# Designing a nanobody against a bacterial cytotoxin

The target is a bacterial cytotoxin, or possibly one domain of it.

Target sequence: MRMARTKLFKKDYKELPKTVQGKFKKKIVLFIGDIKHPSLRVKKMKGNTGVWEASVDMFYRFTFEIHPDHYILRRIGPHDRVLRNP

Starting nanobody: QVQLQESGGGLVQAGGSLRVSCAASGRTSSIDIYAWFRQAPGKEREFLAAMLDDEYTGYGDSVRGRFTISRDYAKNSVDLQLDGLRPEDTAVYYCAAYNWGSVQNRGGSRTYWGQGTQVTVSS

Predicted starting complex, target first:
Amino acid sequence: MRMARTKLFKKDYKELPKTVQGKFKKKIVLFIGDIKHPSLRVKKMKGNTGVWEASVDMFYRFTFEIHPDHYILRRIGPHDRVLRNP
Amino acid sequence: QVQLQESGGGLVQAGGSLRVSCAASGRTSSIDIYAWFRQAPGKEREFLAAMLDDEYTGYGDSVRGRFTISRDYAKNSVDLQLDGLRPEDTAVYYCAAYNWGSVQNRGGSRTYWGQGTQVTVSS
């Protein structure tokens, strides 16, 4: 499965604390291998057709789309911000 | 353009060890993630390990503790050390590489695959 990032994702990521960036790097390594990995806590977002969320840690999430042959990483940030703007 | 070539496969007895290597050539400067997968006949491709920026590693649950992904700087390869091998580890082992991109860019999300190297574990 291929993977791409939106320009908004890239901007969101650069604004994260460095420690959160490191946590995301650990999660993305698992994500590309198996999106069903339990630590990712992948789930479909309510009210948004085709958008999913995954865990960076207790407070941070990222969102993505699932397409037949690729994922698109959409947003990353604090849980409340990501839910309001997925 | 990136070309991946696996090597180091072969026949080994149960309980043995093997090291498979993934050499990358071409425009490799944009590759951030290297990964290893395997596929046995009639089974789905299985994630084994991945490495981001030569630093962050992750493993599939079925192989955690037995397989180790690492960079070999002398060979300029990404290796997977296979220890405690069992007959059920028999498969074609594939290297993959990711070129991070944007949906707004041509050549965006690309994944490169090697042709694979056969690992056969006898009882």

Every structure, contact and binding outcome described here is predicted by computation, not measured.

## 1. Q104D/N105D/T111D

Q104D/N105D/T111D, in the nanobody's CDR3 loop (numbering is sequential along each chain), is predicted to improve binding. Gln104 only brushes target Lys7, whereas Asp104 forms a salt bridge with it. Asp111 sits more firmly against target Arg2 than threonine did, and position 105 still has no lasting partner. Negative charge plausibly suits these basic neighbours. All three changes are carried forward.

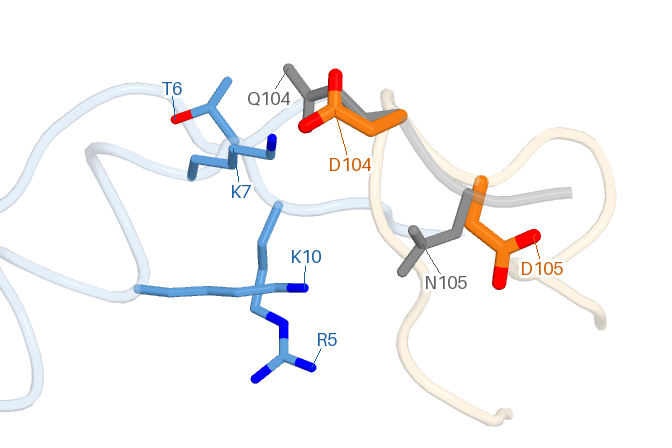
Q104D and N105D near target Arg5, Thr6, Lys7 and Lys10, with old side chains gray, new ones orange and target residues blue. Dashes in these pictures mark polar contacts in a single prediction; the description keeps to bonds found in a majority of the models.

## 2. G58I/D111Y

G58I/D111Y scores far below the best design so far and is dropped. Ile58 in CDR2 reaches target Lys26, while Tyr111 leaves target Arg2 for Met1, Met3 and Ile32. The nanobody repositions, and its Tyr56 loses target Gly22 and Lys25. The larger side chains may be gaining contacts at the expense of the overall fit.

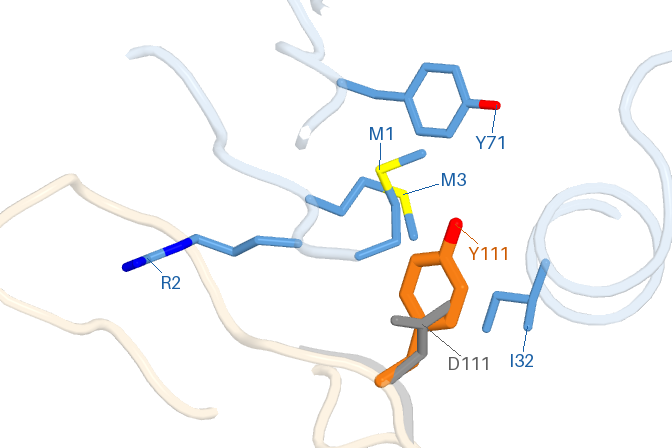
D111Y near target Met1, Arg2, Met3 and Ile32, with the old binder overlaid on the new pose.

## 3. D53E/Y59L/G101I

With D53E/Y59L/G101I, predicted affinity is much lower, and none of the changes is kept. In CDR2, Glu53 preserves the salt bridge to target Lys25, and Leu59 gives up only faint contacts. In CDR3, Gly101 made backbone hydrogen bonds with target Met3 and Arg5. Ile101 makes neither, and binder Val103 loses its own bond to Arg5 as the nanobody moves. Disrupted backbone pairing is a likely cause.

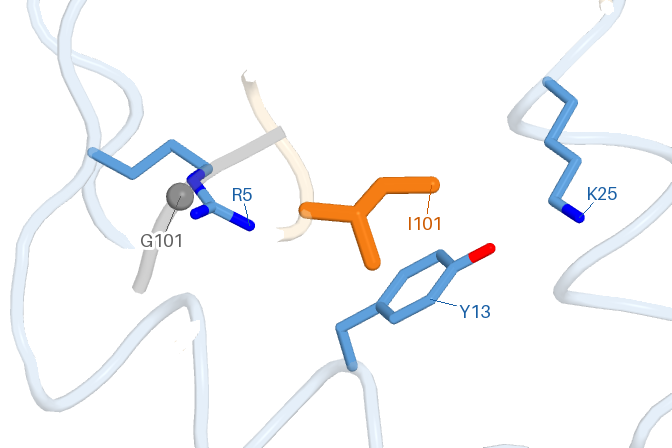
G101I with target Arg5, Tyr13 and Lys25, the old binder overlaid on the new pose.

## 4. I33K/W100M

I33K/W100M is predicted to weaken binding greatly and is discarded. Binder Trp100 had nestled among target Met3, Arg5, Phe24, Ile28 and Leu73, with Ile33 of CDR1 grazing Met3 and Ile32. The variant cannot be placed reliably, so its contacts are unknown. Removing a ring from this mostly hydrophobic pocket, or putting a charge beside it, could be responsible.

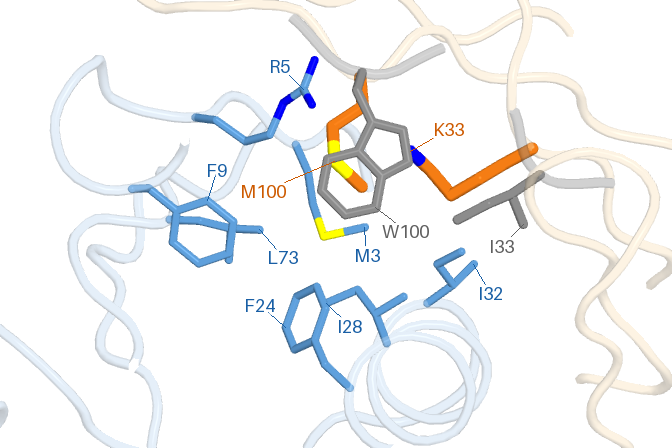
W100M and I33K with target Met3, Arg5, Phe24, Ile28, Ile32 and Leu73.

## 5. W100Q/D104K/R110W

The modelled interface deteriorates sharply with W100Q/D104K/R110W, which is set aside. No trustworthy arrangement emerges, so only the old contacts offer clues. Polar glutamine replaces the binder's pocket-filling ring, lysine reverses the charge that paired with target Lys7, and a bulky tryptophan replaces an arginine that skimmed target Arg2. Any of these might contribute.

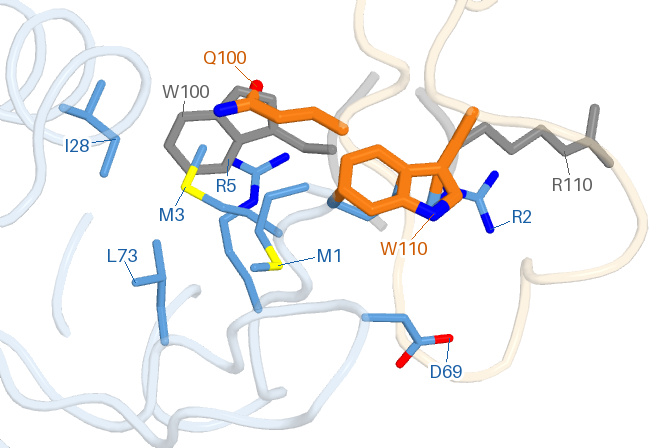
W100Q and R110W with target Arg2, Met3, Arg5, Ile28 and Leu73.

## 6. Y98F/V103G/D111E

Y98F/V103G/D111E, all in CDR3, is predicted to impair binding and is not kept. Val103 rested on target Thr6 and Ile72 and bonded to the Arg5 backbone; glycine does neither. Binder Gly101 also loses its backbone bonds, suggesting that a side chain at 103 steadies the loop. Phe98 retains target Ile32 but loses Met1, and Glu111 trades target Arg2 for a hydrogen bond to Met1.

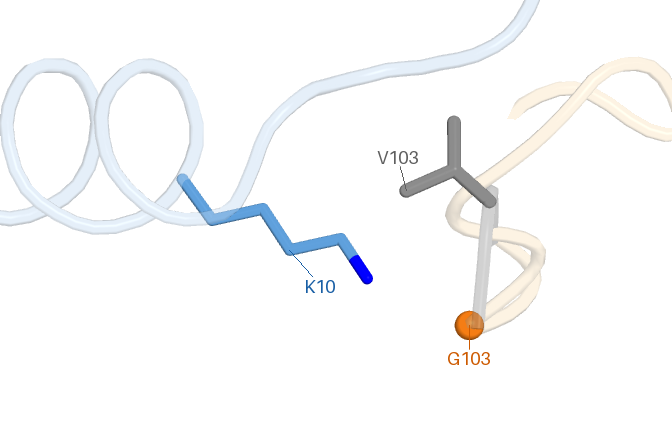
V103G with target Lys10, the old binder overlaid on the new pose.

## 7. A50I/Y98P/G101M

Predicted affinity is far lower for A50I/Y98P/G101M, so the best design so far stands. Ile50 in CDR2 adds target Ile32 to its Val29 contact, but Pro98 loses the tyrosine's hold on target Met1 and Ile32. Met101 lacks glycine's backbone bonds, and the nanobody sits differently. Either the proline or the added bulk at 101 could distort CDR3.

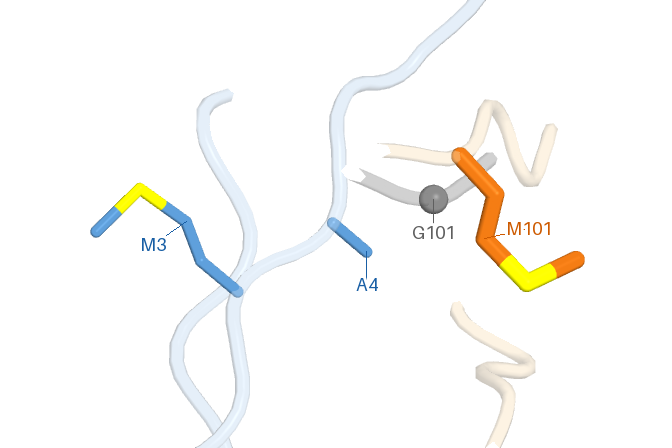
G101M beside target Met3 and Ala4.

## 8. Y98F/G101F/R110E

Y98F/G101F/R110E scores below the best design so far and is dropped. Phe101 abandons backbone pairing to lie against target Phe24 and Ile28, while binder Trp100 loses Arg5 and Phe24. The two rings may be competing for one pocket. Phe98 again loses target Met1, and Glu110 finds no regular partner.

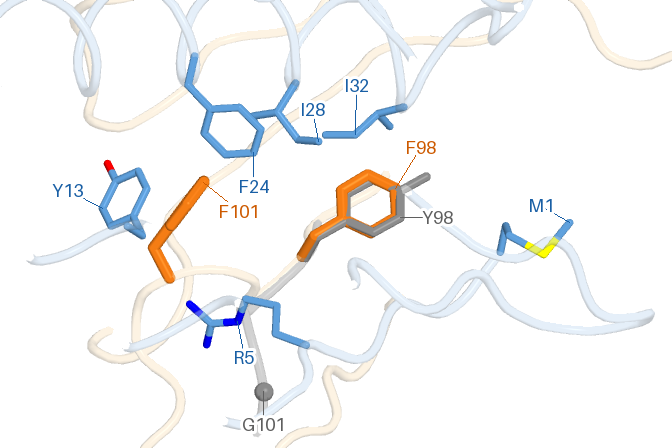
G101F and Y98F with target Met1, Arg5, Phe24, Ile28 and Ile32, the old binder overlaid on the new pose.

## 9. Y56R/G101S/S109N

Y56R/G101S/S109N is predicted to weaken binding and is not adopted. Tyr56 lay along the target helix at Gly22, Lys25 and Lys26, whereas arginine only hydrogen-bonds to Gly22. In a changed orientation, Ser101 and Asn109 leave the target's strand backbone for Tyr13 and Lys10, respectively. Even a small replacement for Gly101 thus accompanies lost pairing, although the other changes may share the blame.

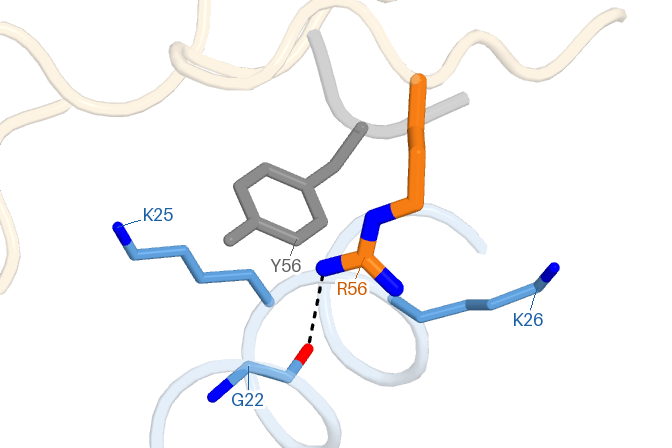
Y56R beside target Gly22, Lys25 and Lys26.

## 10. S102D/R106L

S102D/R106L is predicted to strengthen binding greatly. In CDR3, Ser102 offered target Lys10 a hydrogen bond, whereas Asp102 forms salt bridges with Lys10 and Arg5. Arg106 had no stable partner, but Leu106 leans on target His70 and bonds to Arg2 through its backbone. Adding an acid and removing a base probably both suit this positive surface. The two changes are carried forward.

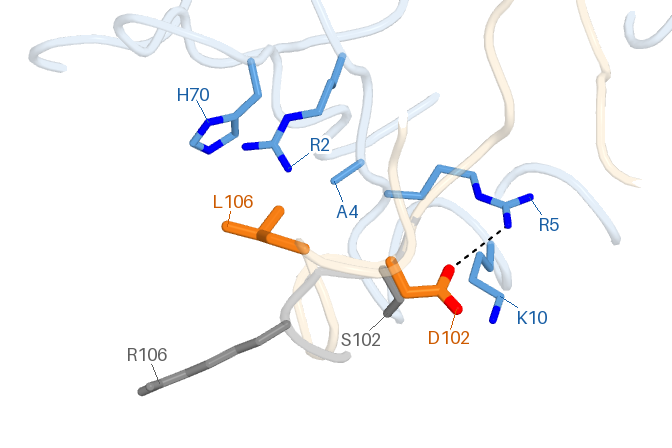
S102D and R106L with target Arg2, Arg5, Lys10 and His70.

## 11. Y56D/D102W

With Y56D/D102W, the modelled interface deteriorates markedly, and both changes are discarded. Asp56 keeps target Lys25 but loses Gly22 and Lys26, and binder Asp53 loses its salt bridge. Trp102 covers target Arg5, Thr6 and Lys10 but cannot pair with their charges. This suggests that it matters where the ring and the acid sit, even among basic residues.

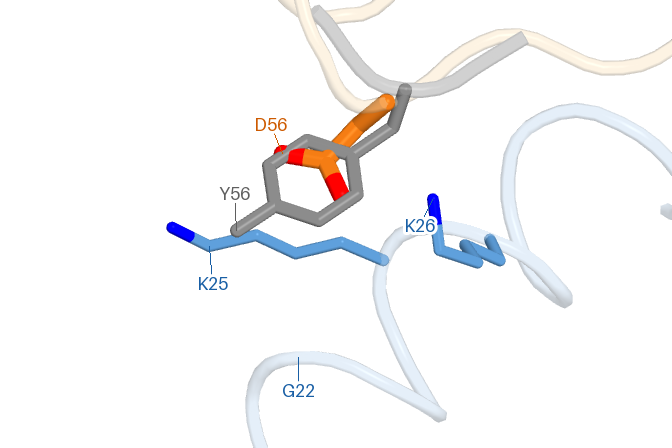
Y56D beside target Gly22, Lys25 and Lys26.

## 12. W100F/V103R/G108I

Predicted affinity is lower with W100F/V103R/G108I, which is set aside. Phe100 still occupies the tryptophan's pocket, but the binding geometry changes. Position 108, previously unengaged, now meets target Ala4 and takes over the backbone bond to Arg5, leaving Arg103 without a dependable contact. The isoleucine may favor a different, poorer alignment of CDR3.

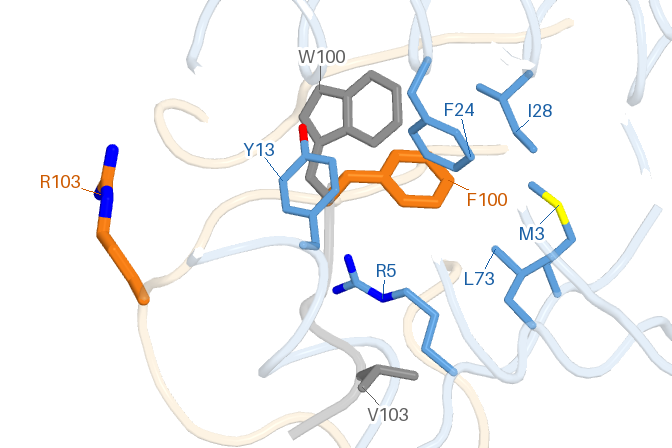
W100F and V103R with target Met3, Arg5, Tyr13, Phe24 and Ile28, the old binder overlaid on the new pose.

## 13. T57I/V103F/R110K

T57I/V103F/R110K is predicted to impair binding and is not kept. Phe103 preserves valine's backbone bond to target Arg5 and its contacts with Thr6 and Ile72. Binder positions 57, in CDR2, and 110 remain peripheral. The salt bridge from binder Asp102 to target Arg5 disappears, but the contacts do not clearly explain the result.

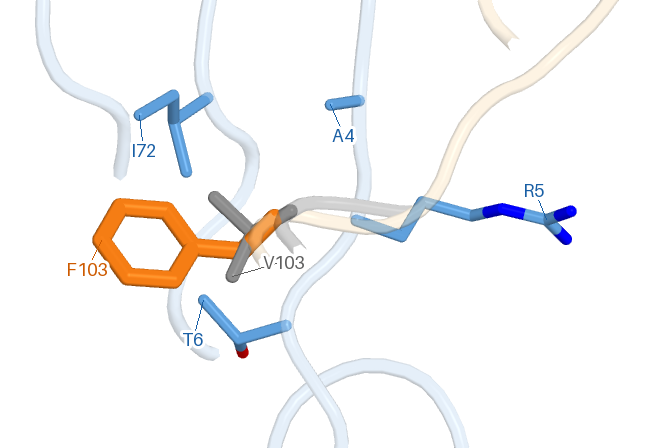
V103F with target Ala4, Arg5, Thr6 and Ile72.

## 14. Y59A/Y98M/S109D

Y59A/Y98M/S109D scores far below the best design so far and is dropped. Ala59 loses a backbone hydrogen bond to target His37, and Asp109 loses serine's bonds to target Arg2 and Met3. Met98 still reaches target Ile32, but framework residues Phe37 and Phe47 lose target Gly33 and Asp34, respectively. The damage looks spread across the interface, with no single change clearly responsible.

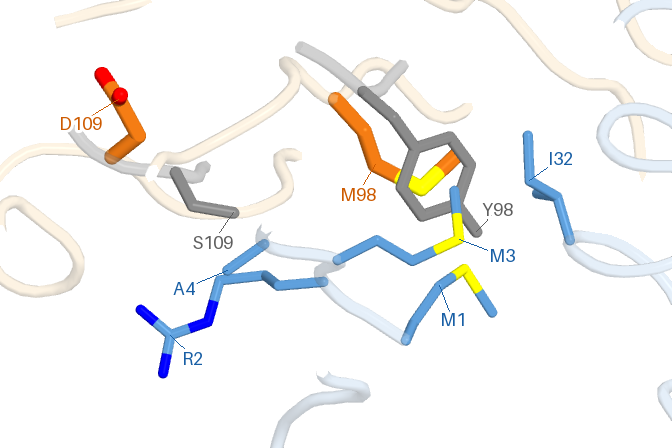
S109D and Y98M with target Met1, Arg2, Met3 and Ile32.

## 15. N99V/W100F/V103R

Predicted affinity is higher with N99V/W100F/V103R, and all three changes are carried forward. Arg103 keeps valine's backbone bond and its contacts with target Thr6 and Ile72, adding a salt bridge to Glu65 despite the target's nearby Arg74. Phe100 retains target Met3, Arg5 and Ile28 but not Phe24 or Leu73. Binder Ile33 gains target Ile28 and Val29, while Asp102 loses its bridge to Arg5.

Val99, like asparagine, only grazes target Met3. Trial 12 shares the other two changes, so the difference lies in adding N99V, keeping Gly108, or both.

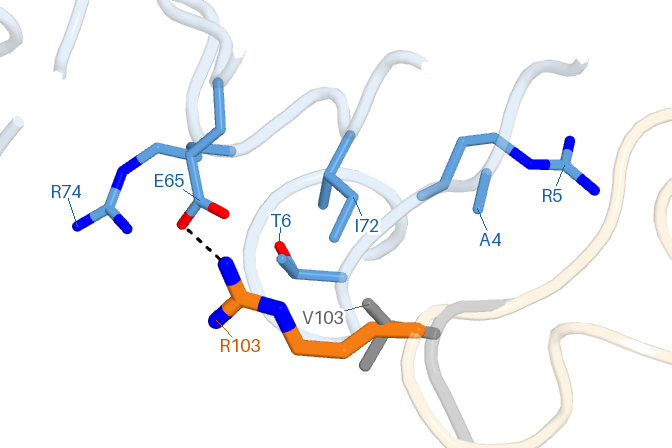
V103R with target Arg5, Thr6, Glu65, Ile72 and Arg74.

## 16. D32E/R103V/S109A

D32E/R103V/S109A leaves predicted affinity about the same, and the best design so far is retained. Val103 keeps the backbone pairing but gives up target Glu65, and Ala109 loses the hydrogen bonds to target Arg2 and Met3. In CDR1, Glu32 forms a salt bridge with target Arg5 that the shorter aspartate lacked. Gains and losses may cancel, or each may be small.

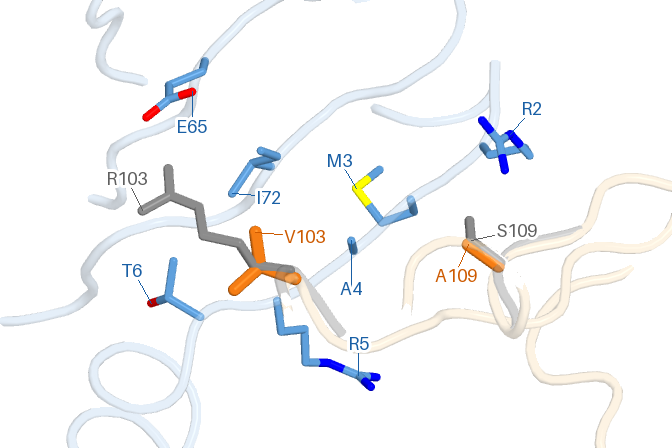
R103V and S109A with target Arg2, Met3, Arg5, Glu65 and Ile72.

## 17. F100Q/R110Q

F100Q/R110Q is predicted to weaken binding severely and is discarded. Gln100 holds only target Met3, losing Arg5 and Ile28, and binder Ile33 slips away from target Ile28 and Val29. Position 110 stays in marginal contact with target Arg2, so replacing the hydrophobic ring with a polar amide is the likelier cause.

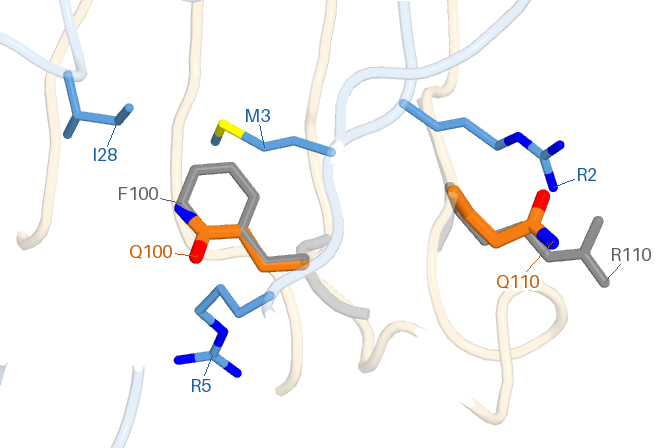
F100Q and R110Q with target Arg2, Met3, Arg5 and Ile28.

## The final design and what the predictions favor

The best design overall comes from trial 15 and scores far above the start. It carries N99V/W100F/S102D/V103R/Q104D/N105D/R106L/T111D, all in CDR3.

Final nanobody: QVQLQESGGGLVQAGGSLRVSCAASGRTSSIDIYAWFRQAPGKEREFLAAMLDDEYTGYGDSVRGRFTISRDYAKNSVDLQLDGLRPEDTAVYYCAAYVFGDRDDLGGSRDYWGQGTQVTVSS

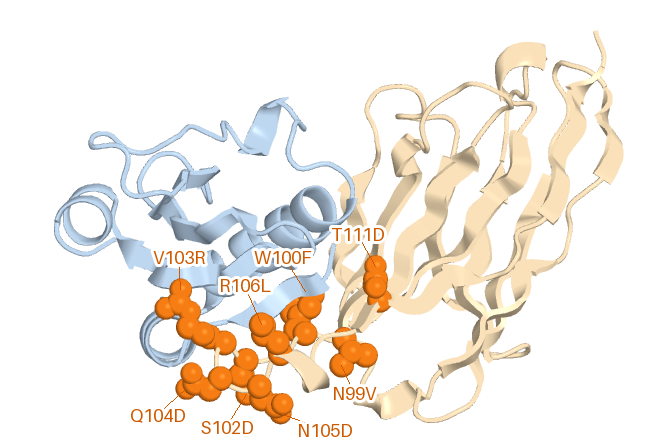
The final complex, with the target pale blue, the binder pale orange and side chains that differ from the start as orange spheres.

The predictions favor a CDR3 whose backbone pairs with the target strand from Arg2 to Arg5. This goes with glycine at binder position 101, and valine or arginine at 103 against target Thr6 and Ile72. Position 100 is best aromatic, tryptophan or phenylalanine, in the pocket by target Met3 and Ile28. The largest predicted gain combines Asp102, facing target Lys10, with Leu106 against target His70.

Along the target helix from Gly22 to Gly33, the favored designs keep binder Tyr56 and Tyr98, the Asp53 salt bridge, and nonpolar Ile33, Phe37, Phe47, Ala50 and Leu52.

Because changes come in groups, preferences at single positions remain inferences. With that caution, the predictions argue against replacing Gly101, removing the rings at 56, 98 or 100, putting glycine at 103, or adding bulk that wins local contacts while displacing the rest of the nanobody.